Substitutions in a nanobody against the phosphocarrier protein HPr

The target is the phosphocarrier protein HPr from an unclassified Lachnospiraceae bacterium.

Target sequence: MRQFDFNITSEIGMHARPAAGVAREAERYKSKISITHDDITLNGKSIIGLVALKARFGDDLTITIDGPDEDEAEKGMRKALKENLG

Starting nanobody, numbered sequentially along the chain: EVQLLESGGGLVQPGGSLRLSCAASGRPVSDFFMGWFRQAPGKGREFVATIFDSPDDTYYGDSVKGRFTISRDNSKNTAYLQMNSLRAEDTAVYYCAAYDPRKADSANGDNFQYWGQGTQVTVSS

Nothing here was measured, and all structures and outcomes are computed predictions.

The first design puts histidine in place of Phe52 in the nanobody's CDR2, and predicted affinity falls sharply. Phenylalanine lies against the target's Ala16, Ile48 and Val51, all nonpolar helix residues. With histidine, the complex cannot be modelled reliably, so its contacts are unknown. A smaller, more polar ring probably suits this greasy patch poorly.

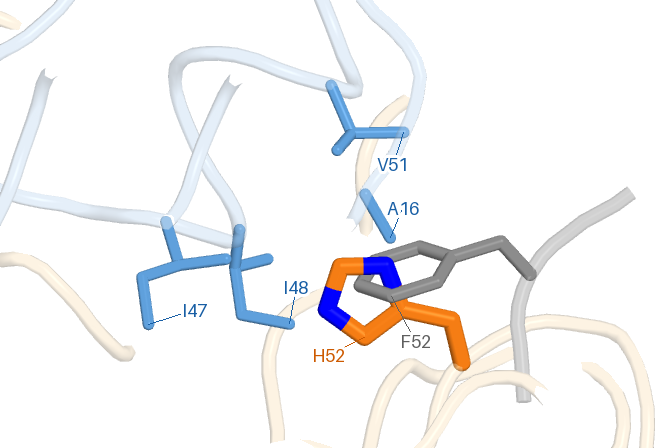
Histidine (orange) in place of Phe52 (gray), with the target's Ala16, Ile47, Ile48 and Val51 in blue. Throughout, dashed lines are the polar contacts of just the one model drawn; the discussion ignores those that don't recur across predictions.

Arginine in place of Asp57, also in CDR2, is predicted to be very harmful. Aspartate rests against the target's His15 and hydrogen bonds to both that residue and the backbone of Ala16. The variant has no trustworthy placement, but a long, positive hydrogen bond donor is a plausible misfit where a short acceptor sat.

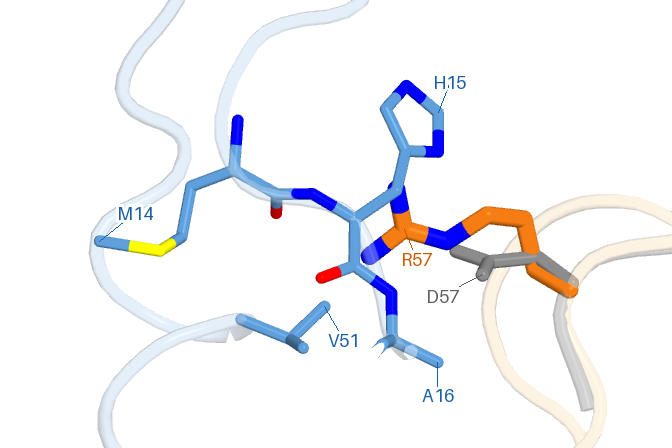
Arginine in place of Asp57, overlaid on the earlier pose, with the target's Met14, His15, Ala16 and Val51.

With tryptophan in place of Phe52, computed binding goes down steeply. The binding arrangement again becomes uncertain. Tryptophan is aromatic and largely nonpolar, so the result suggests that shape also matters beside the target's Ala16, Ile48 and Val51, where a double ring may not fit.

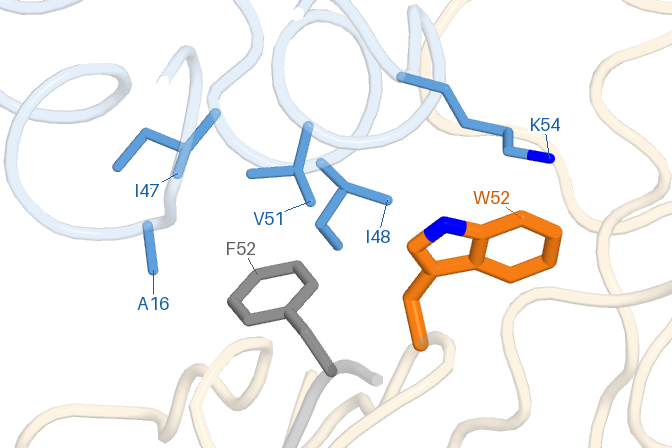
Tryptophan in place of Phe52, with the target's Ala16, Ile47, Ile48, Val51 and Lys54.

Isoleucine in place of Tyr99, in CDR3, is predicted to destabilize the complex. Both side chains touch the target's Ile48, but farther along the loop the nanobody's Ser106 loses its backbone hydrogen bond to the backbone of the target's Thr41. Isoleucine branches close to the main chain and may shift the loop.

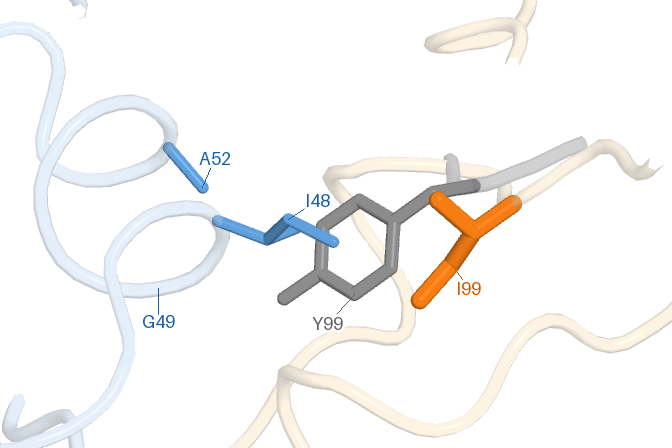
Isoleucine in place of Tyr99, with the target's Ile48, Gly49 and Ala52.

The next design has methionine in place of Phe52, and the modelled interface deteriorates badly. No dependable pose emerges. Methionine is hydrophobic but flexible, and it may be unable to reproduce the flat, rigid face that phenylalanine offers the target's helices.

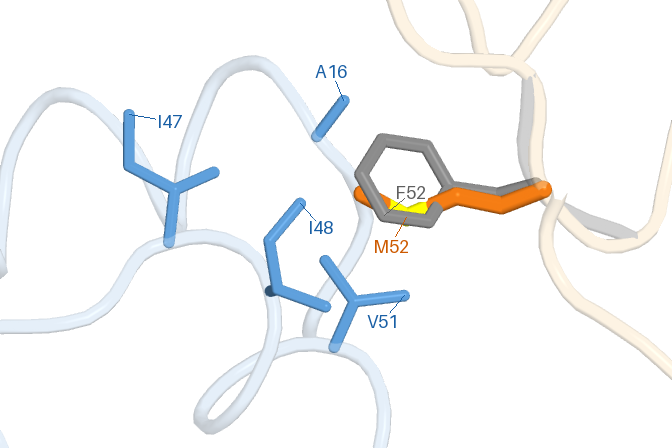
Methionine in place of Phe52, overlaid on the earlier pose, with the target's Ala16, Ile47, Ile48 and Val51.

Tyrosine in place of Phe33, in CDR1, is predicted to be harmless, with no clear gain. Phenylalanine contacts the target's Ile48, Val51 and Ala52. Tyrosine keeps the latter two and trades Ile48 for a hydrogen bond to the backbone of Val51, while the nanobody's Ser106 rearranges its bond to the target's Thr41. These changes seem to cancel, and the starting sequence remains the best design so far.

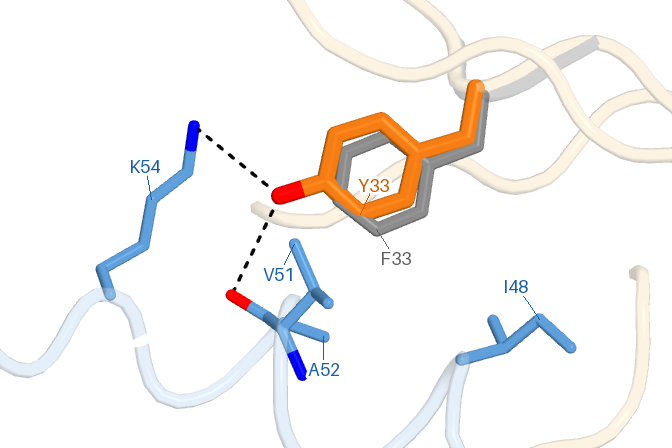
Tyrosine in place of Phe33, with the target's Ile48, Val51, Ala52 and Lys54.

With glutamate in place of Ser106, in CDR3, predicted affinity rises. Serine offered only a backbone hydrogen bond to the target's Thr41. Glutamate gives that up but reaches across the target's strands, forming a salt bridge with Lys32 and a hydrogen bond with Ser34 while lying against Thr41, Leu42 and Asn43. Its length and negative charge appear well matched to this polar surface. This becomes the best design so far.

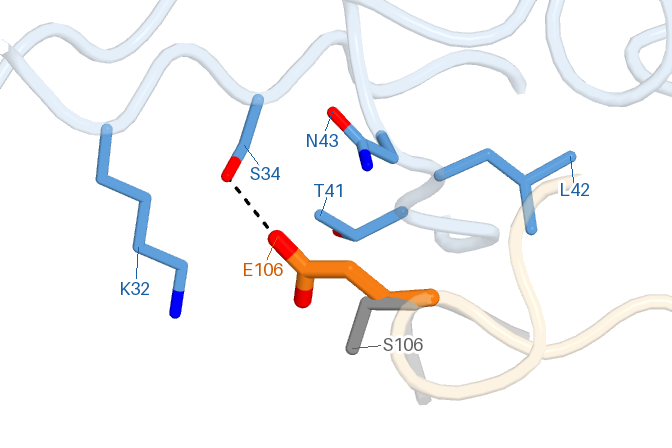
Glutamate in place of Ser106, with the target's Lys32, Ser34, Thr41, Leu42 and Asn43.

Building on that, a design combines glutamine in place of Asp57, tryptophan in place of Tyr59, isoleucine in place of Pro101 and tyrosine in place of Asp110. Computed binding goes down a long way. In CDR2, Gln57 preserves the contacts with the target's His15 and Ala16, and Trp59 those with Ala20 and Ile47. In CDR3, proline sat against the target's Ala52 and Lys54, whereas Ile101 only grazes Lys54. Tyr110 swaps a hydrogen bond to the target's Ser46 for one to the backbone of Lys45 and loses touch with Ile48. The nanobody's Glu106 also leaves the target's Asn43. No single substitution can be blamed, and none is kept.

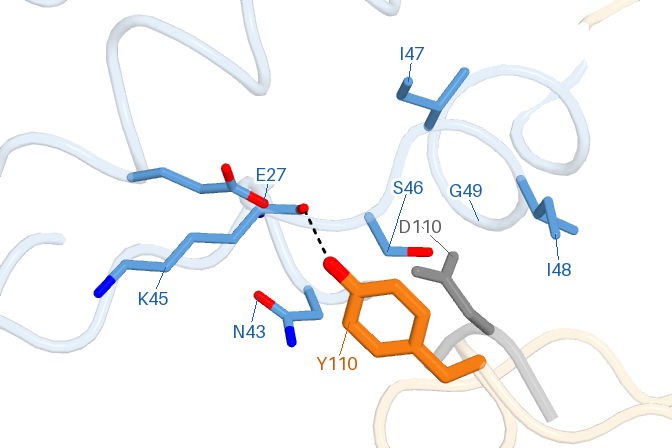
Tyrosine in place of Asp110, with the target's Glu27, Asn43, Lys45, Ser46, Ile47, Ile48 and Gly49.

Another design changes CDR3 alone, with lysine in place of Tyr99, threonine in place of Asp105, serine in place of Ala107 and glutamate in place of Asn111. The modelled interface improves. Lys99 touches the target's Ile48 as tyrosine did, presumably through its hydrocarbon stem. Thr105 brushes the target's Thr41 and Leu42, where aspartate brushed only Leu42, and positions 107 and 111 make no lasting contact before or after. The nanobody's Tyr59, Glu106 and Asp110 each even lose a contact, so the contacts do not explain the gain. All four substitutions are carried forward together in the best design so far.

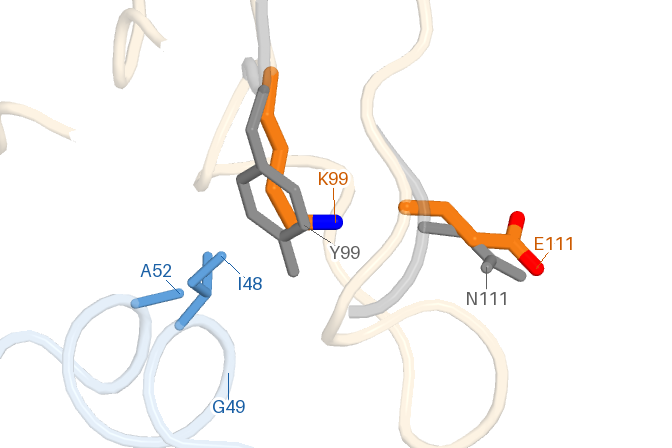
Lysine in place of Tyr99 and glutamate in place of Asn111, with the target's Ile48, Gly49 and Ala52.

Tryptophan in place of Phe33 is predicted to destabilize the complex greatly. It still meets the target's Ile48, Val51 and Ala52, but not Lys54, which phenylalanine reaches in this background. The nanobody's Pro101 comes away from the target's Ala52 and Lys54, and its Ala104 from Leu42. The larger ring may push CDR3 aside. A new salt bridge from the nanobody's Asp62 to the target's Arg24 and a restored contact from Tyr59 to the target's Ala20 do not compensate.

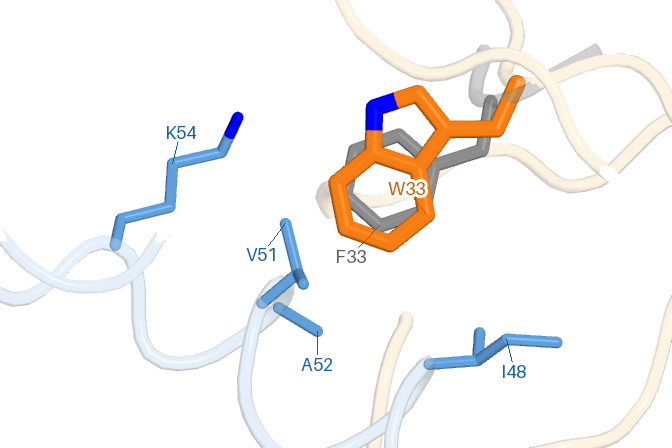
Tryptophan in place of Phe33, with the target's Ile48, Val51, Ala52 and Lys54.

When serine returns in place of Glu106, predicted affinity falls steeply. The links to the target's Lys32, Ser34, Leu42 and Asn43 vanish, and serine makes no stable contact of its own. The nanobody's Phe33, Ala104 and Asp110 also lose interactions, although Glu111 picks up a hydrogen bond to the target's Ser46. This reversal supports the idea that glutamate anchors the loop.

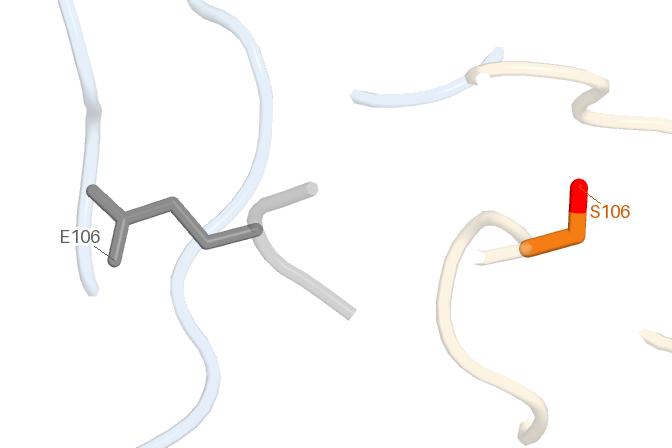
Serine in place of Glu106, with the earlier nanobody overlaid on the new pose and no target residue near enough to show.

Tyrosine in place of Gly109, in CDR3, is predicted to be strongly harmful. Glycine makes a backbone hydrogen bond with the backbone of the target's Gly49. Tyrosine instead hydrogen bonds to the target's Asn43 and leans on Asn43 and Ser46, while the nanobody's Glu106 loses contact with Leu42 and Asn43. The bulky ring seems to make its contacts at its neighbor's expense.

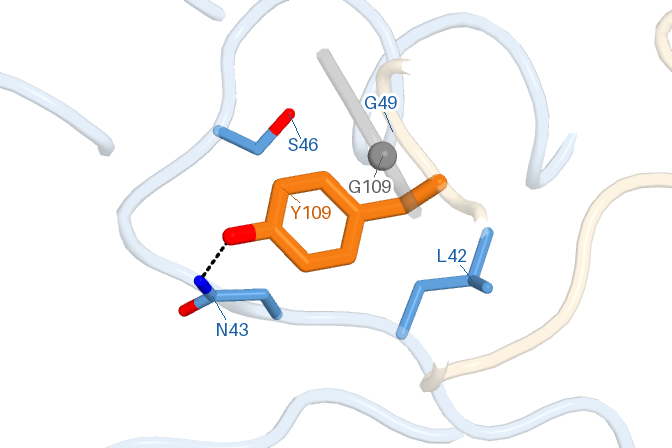
Tyrosine in place of Gly109, with the target's Leu42, Asn43, Ser46 and Gly49.

With serine in place of Gly109, computed binding goes up. Serine also gives up the bond to the target's Gly49, settling against Asn43 and hydrogen bonding to its backbone. The nanobody's Glu106 leaves Asn43 but gains contact with the target's Thr41, including a bond between their backbones. A small polar side chain apparently fits here while letting the loop sit snugly along the strand. This is now the best design so far.

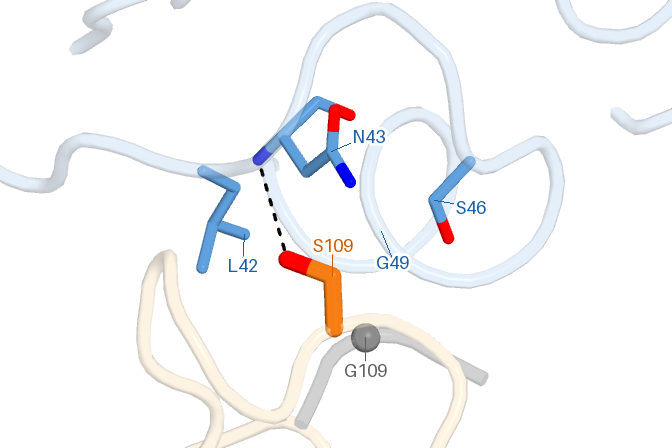
Serine in place of Gly109, with the target's Leu42, Asn43, Ser46 and Gly49.

Arginine in place of Ser109 makes the modelled interface deteriorate markedly. Both interactions with the target's Asn43 disappear, and arginine finds no regular partner. The nanobody's Tyr59 and Asp110 gain contacts with the target's Ala20 and Ile48, respectively, but these do not make up the loss. Like tyrosine, arginine is probably too large for the site.

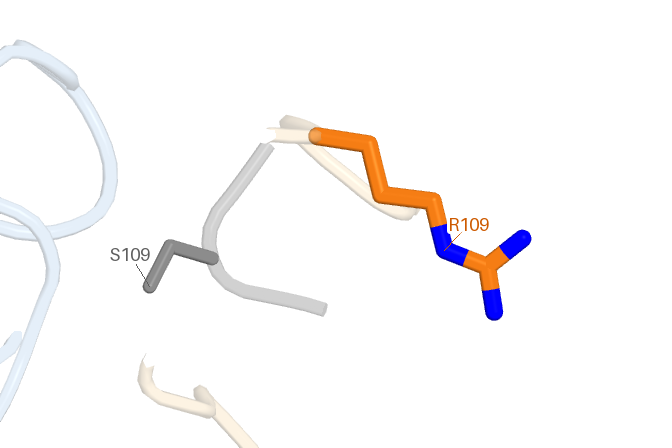
Arginine in place of Ser109, with the earlier nanobody overlaid on the new pose and no target residue near enough to show.

The next design carries aspartate in place of Ala104, in CDR3, and predicted affinity falls a great deal. Both residues touch the target's Leu42, so the contacts alone do not account for this. One likely cost is stripping water from a charged group to set it against a nonpolar side chain.

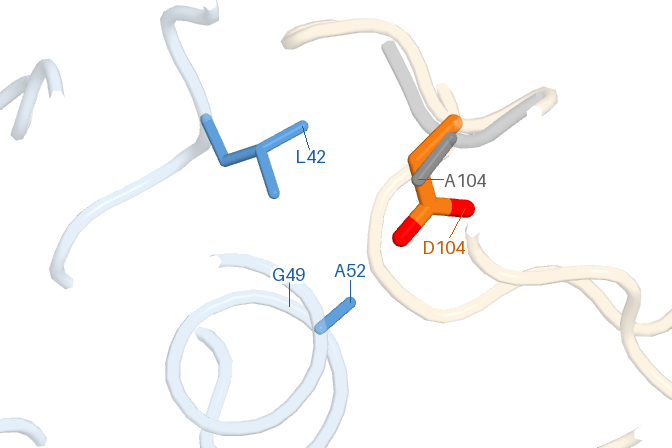
Aspartate in place of Ala104, with the target's Leu42, Gly49 and Ala52.

Serine in place of Asp110 leaves computed binding essentially unchanged. It keeps the hydrogen bond to the target's Ser46, though with less surface contact. Elsewhere, the nanobody's Tyr59 regains the target's Ala20, and Ser109 forms a backbone bond with the target's Gly49. Position 110 seems not to need a negative charge, but the substitution brings no advantage and is not kept.

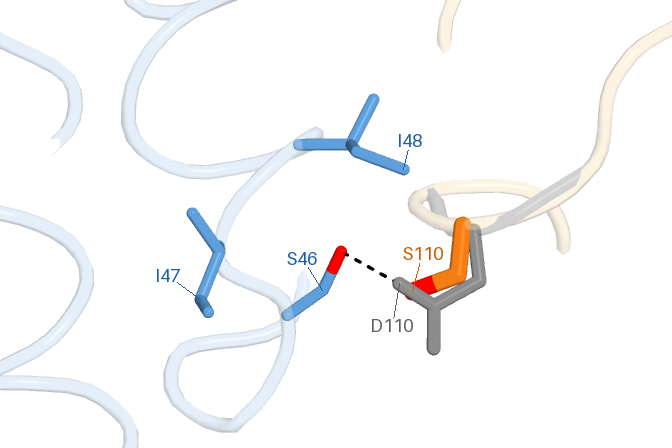
Serine in place of Asp110, with the target's Ser46, Ile47 and Ile48.

Together, asparagine in place of Asp57, aspartate in place of Thr105, serine in place of Glu106 and glycine in place of Ser109 are predicted to destabilize the complex severely. Asn57 keeps the contacts with the target's His15 and Ala16 and adds a hydrogen bond to His15. In CDR3, however, Ser106 loses all of glutamate's interactions, Gly109 leaves the target's Asn43 and only skims Ser46, Ile48 and Gly49, and Asp105 just brushes Leu42. The nanobody's Ala104 also parts from the target's Leu42. The earlier single substitutions point to positions 106 and 109 as likely causes, leaving the effect of Asn57 unknown.

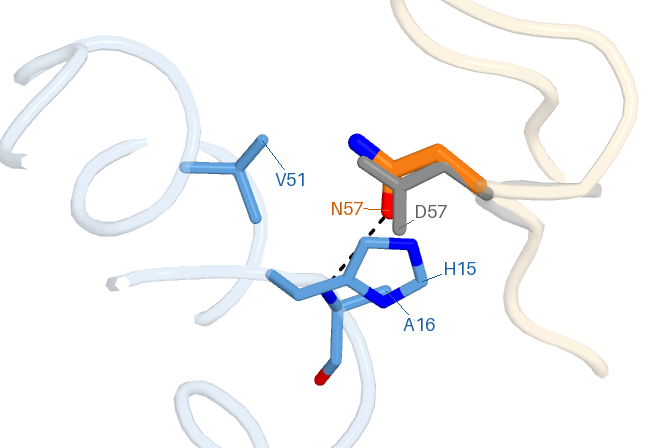
Asparagine in place of Asp57, with the target's His15, Ala16 and Val51.

With asparagine in place of Phe33, computed binding goes down sharply. The prediction no longer settles on a credible pose. A short polar amide probably cannot cover the target's Ile48, Val51 and Ala52 as a six-membered ring does.

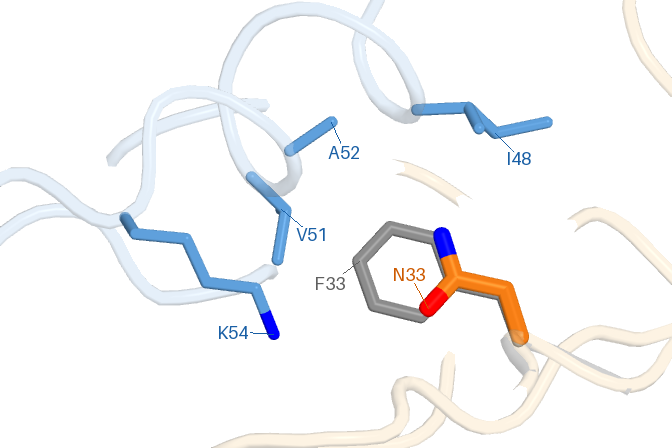
Asparagine in place of Phe33, overlaid on the earlier pose, with the target's Ile48, Val51, Ala52 and Lys54.

Leucine in place of Phe52 is predicted to be highly harmful. The nanobody's placement is again too uncertain to interpret. Leucine is nonpolar but smaller and branched, and alongside histidine, tryptophan and methionine it suggests that the target's Ala16, Ile48 and Val51 favor phenylalanine's particular size and shape.

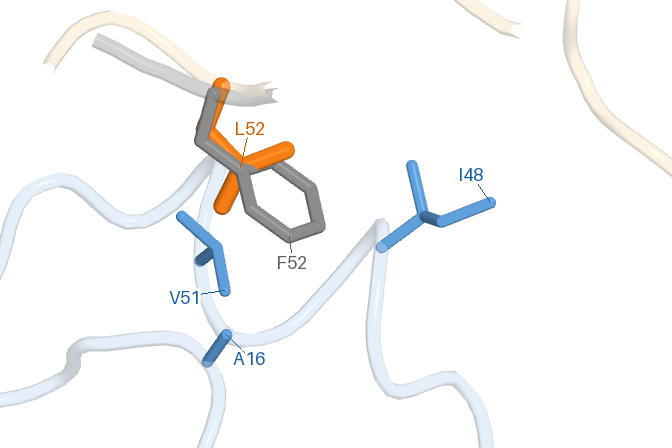
Leucine in place of Phe52, overlaid on the earlier pose, with the target's Ala16, Ile48 and Val51.

The best design overall carries Lys99, Thr105, Glu106, Ser107, Ser109 and Glu111, all in CDR3. Its predicted affinity is far above that of the starting nanobody, and its interface is modelled with confidence.

Final sequence: EVQLLESGGGLVQPGGSLRLSCAASGRPVSDFFMGWFRQAPGKGREFVATIFDSPDDTYYGDSVKGRFTISRDNSKNTAYLQMNSLRAEDTAVYYCAAKDPRKATESNSDEFQYWGQGTQVTVSS

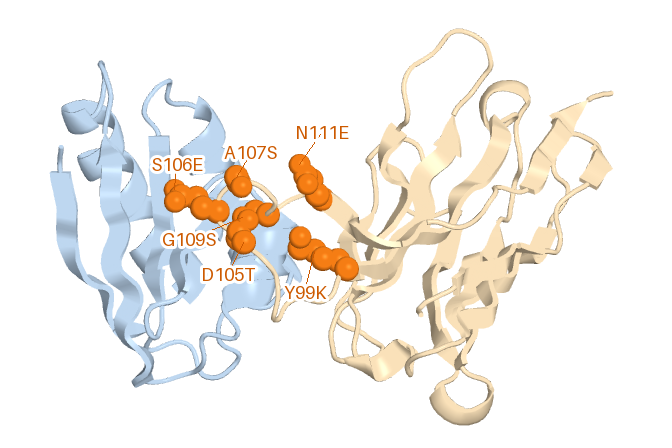
The whole final complex, with the target pale blue, the nanobody pale orange and the substituted side chains as orange spheres.

The predictions favor a binder that covers the target's nonpolar helical patch, around Ala16, Ile48, Val51 and Ala52, with closely fitting rings. That means phenylalanine at nanobody position 52 and phenylalanine or tyrosine at 33. Around this core, the final model keeps Tyr59 against the target's Ile47, Lys99 and Phe112 against Ile48, Pro101 against Ala52 and Lys54, and Asp53 in a salt bridge with Lys54, though these were not shown to be the best choices.

At the edges, the predictions favor glutamate at nanobody position 106 to reach the target's Lys32 and Ser34, and serine at 109 beside the target's Asn43. They also favor keeping aspartate at 57 by the target's His15 and Ala16, alanine at 104 against its Leu42, and a small hydrogen bonding residue, aspartate or serine, at 110 by its Ser46. They argue against replacing Phe52, and against tryptophan or asparagine at 33, arginine at 57, isoleucine at 99, a negative charge at 104, shortening 106 to serine and bulky side chains at 109.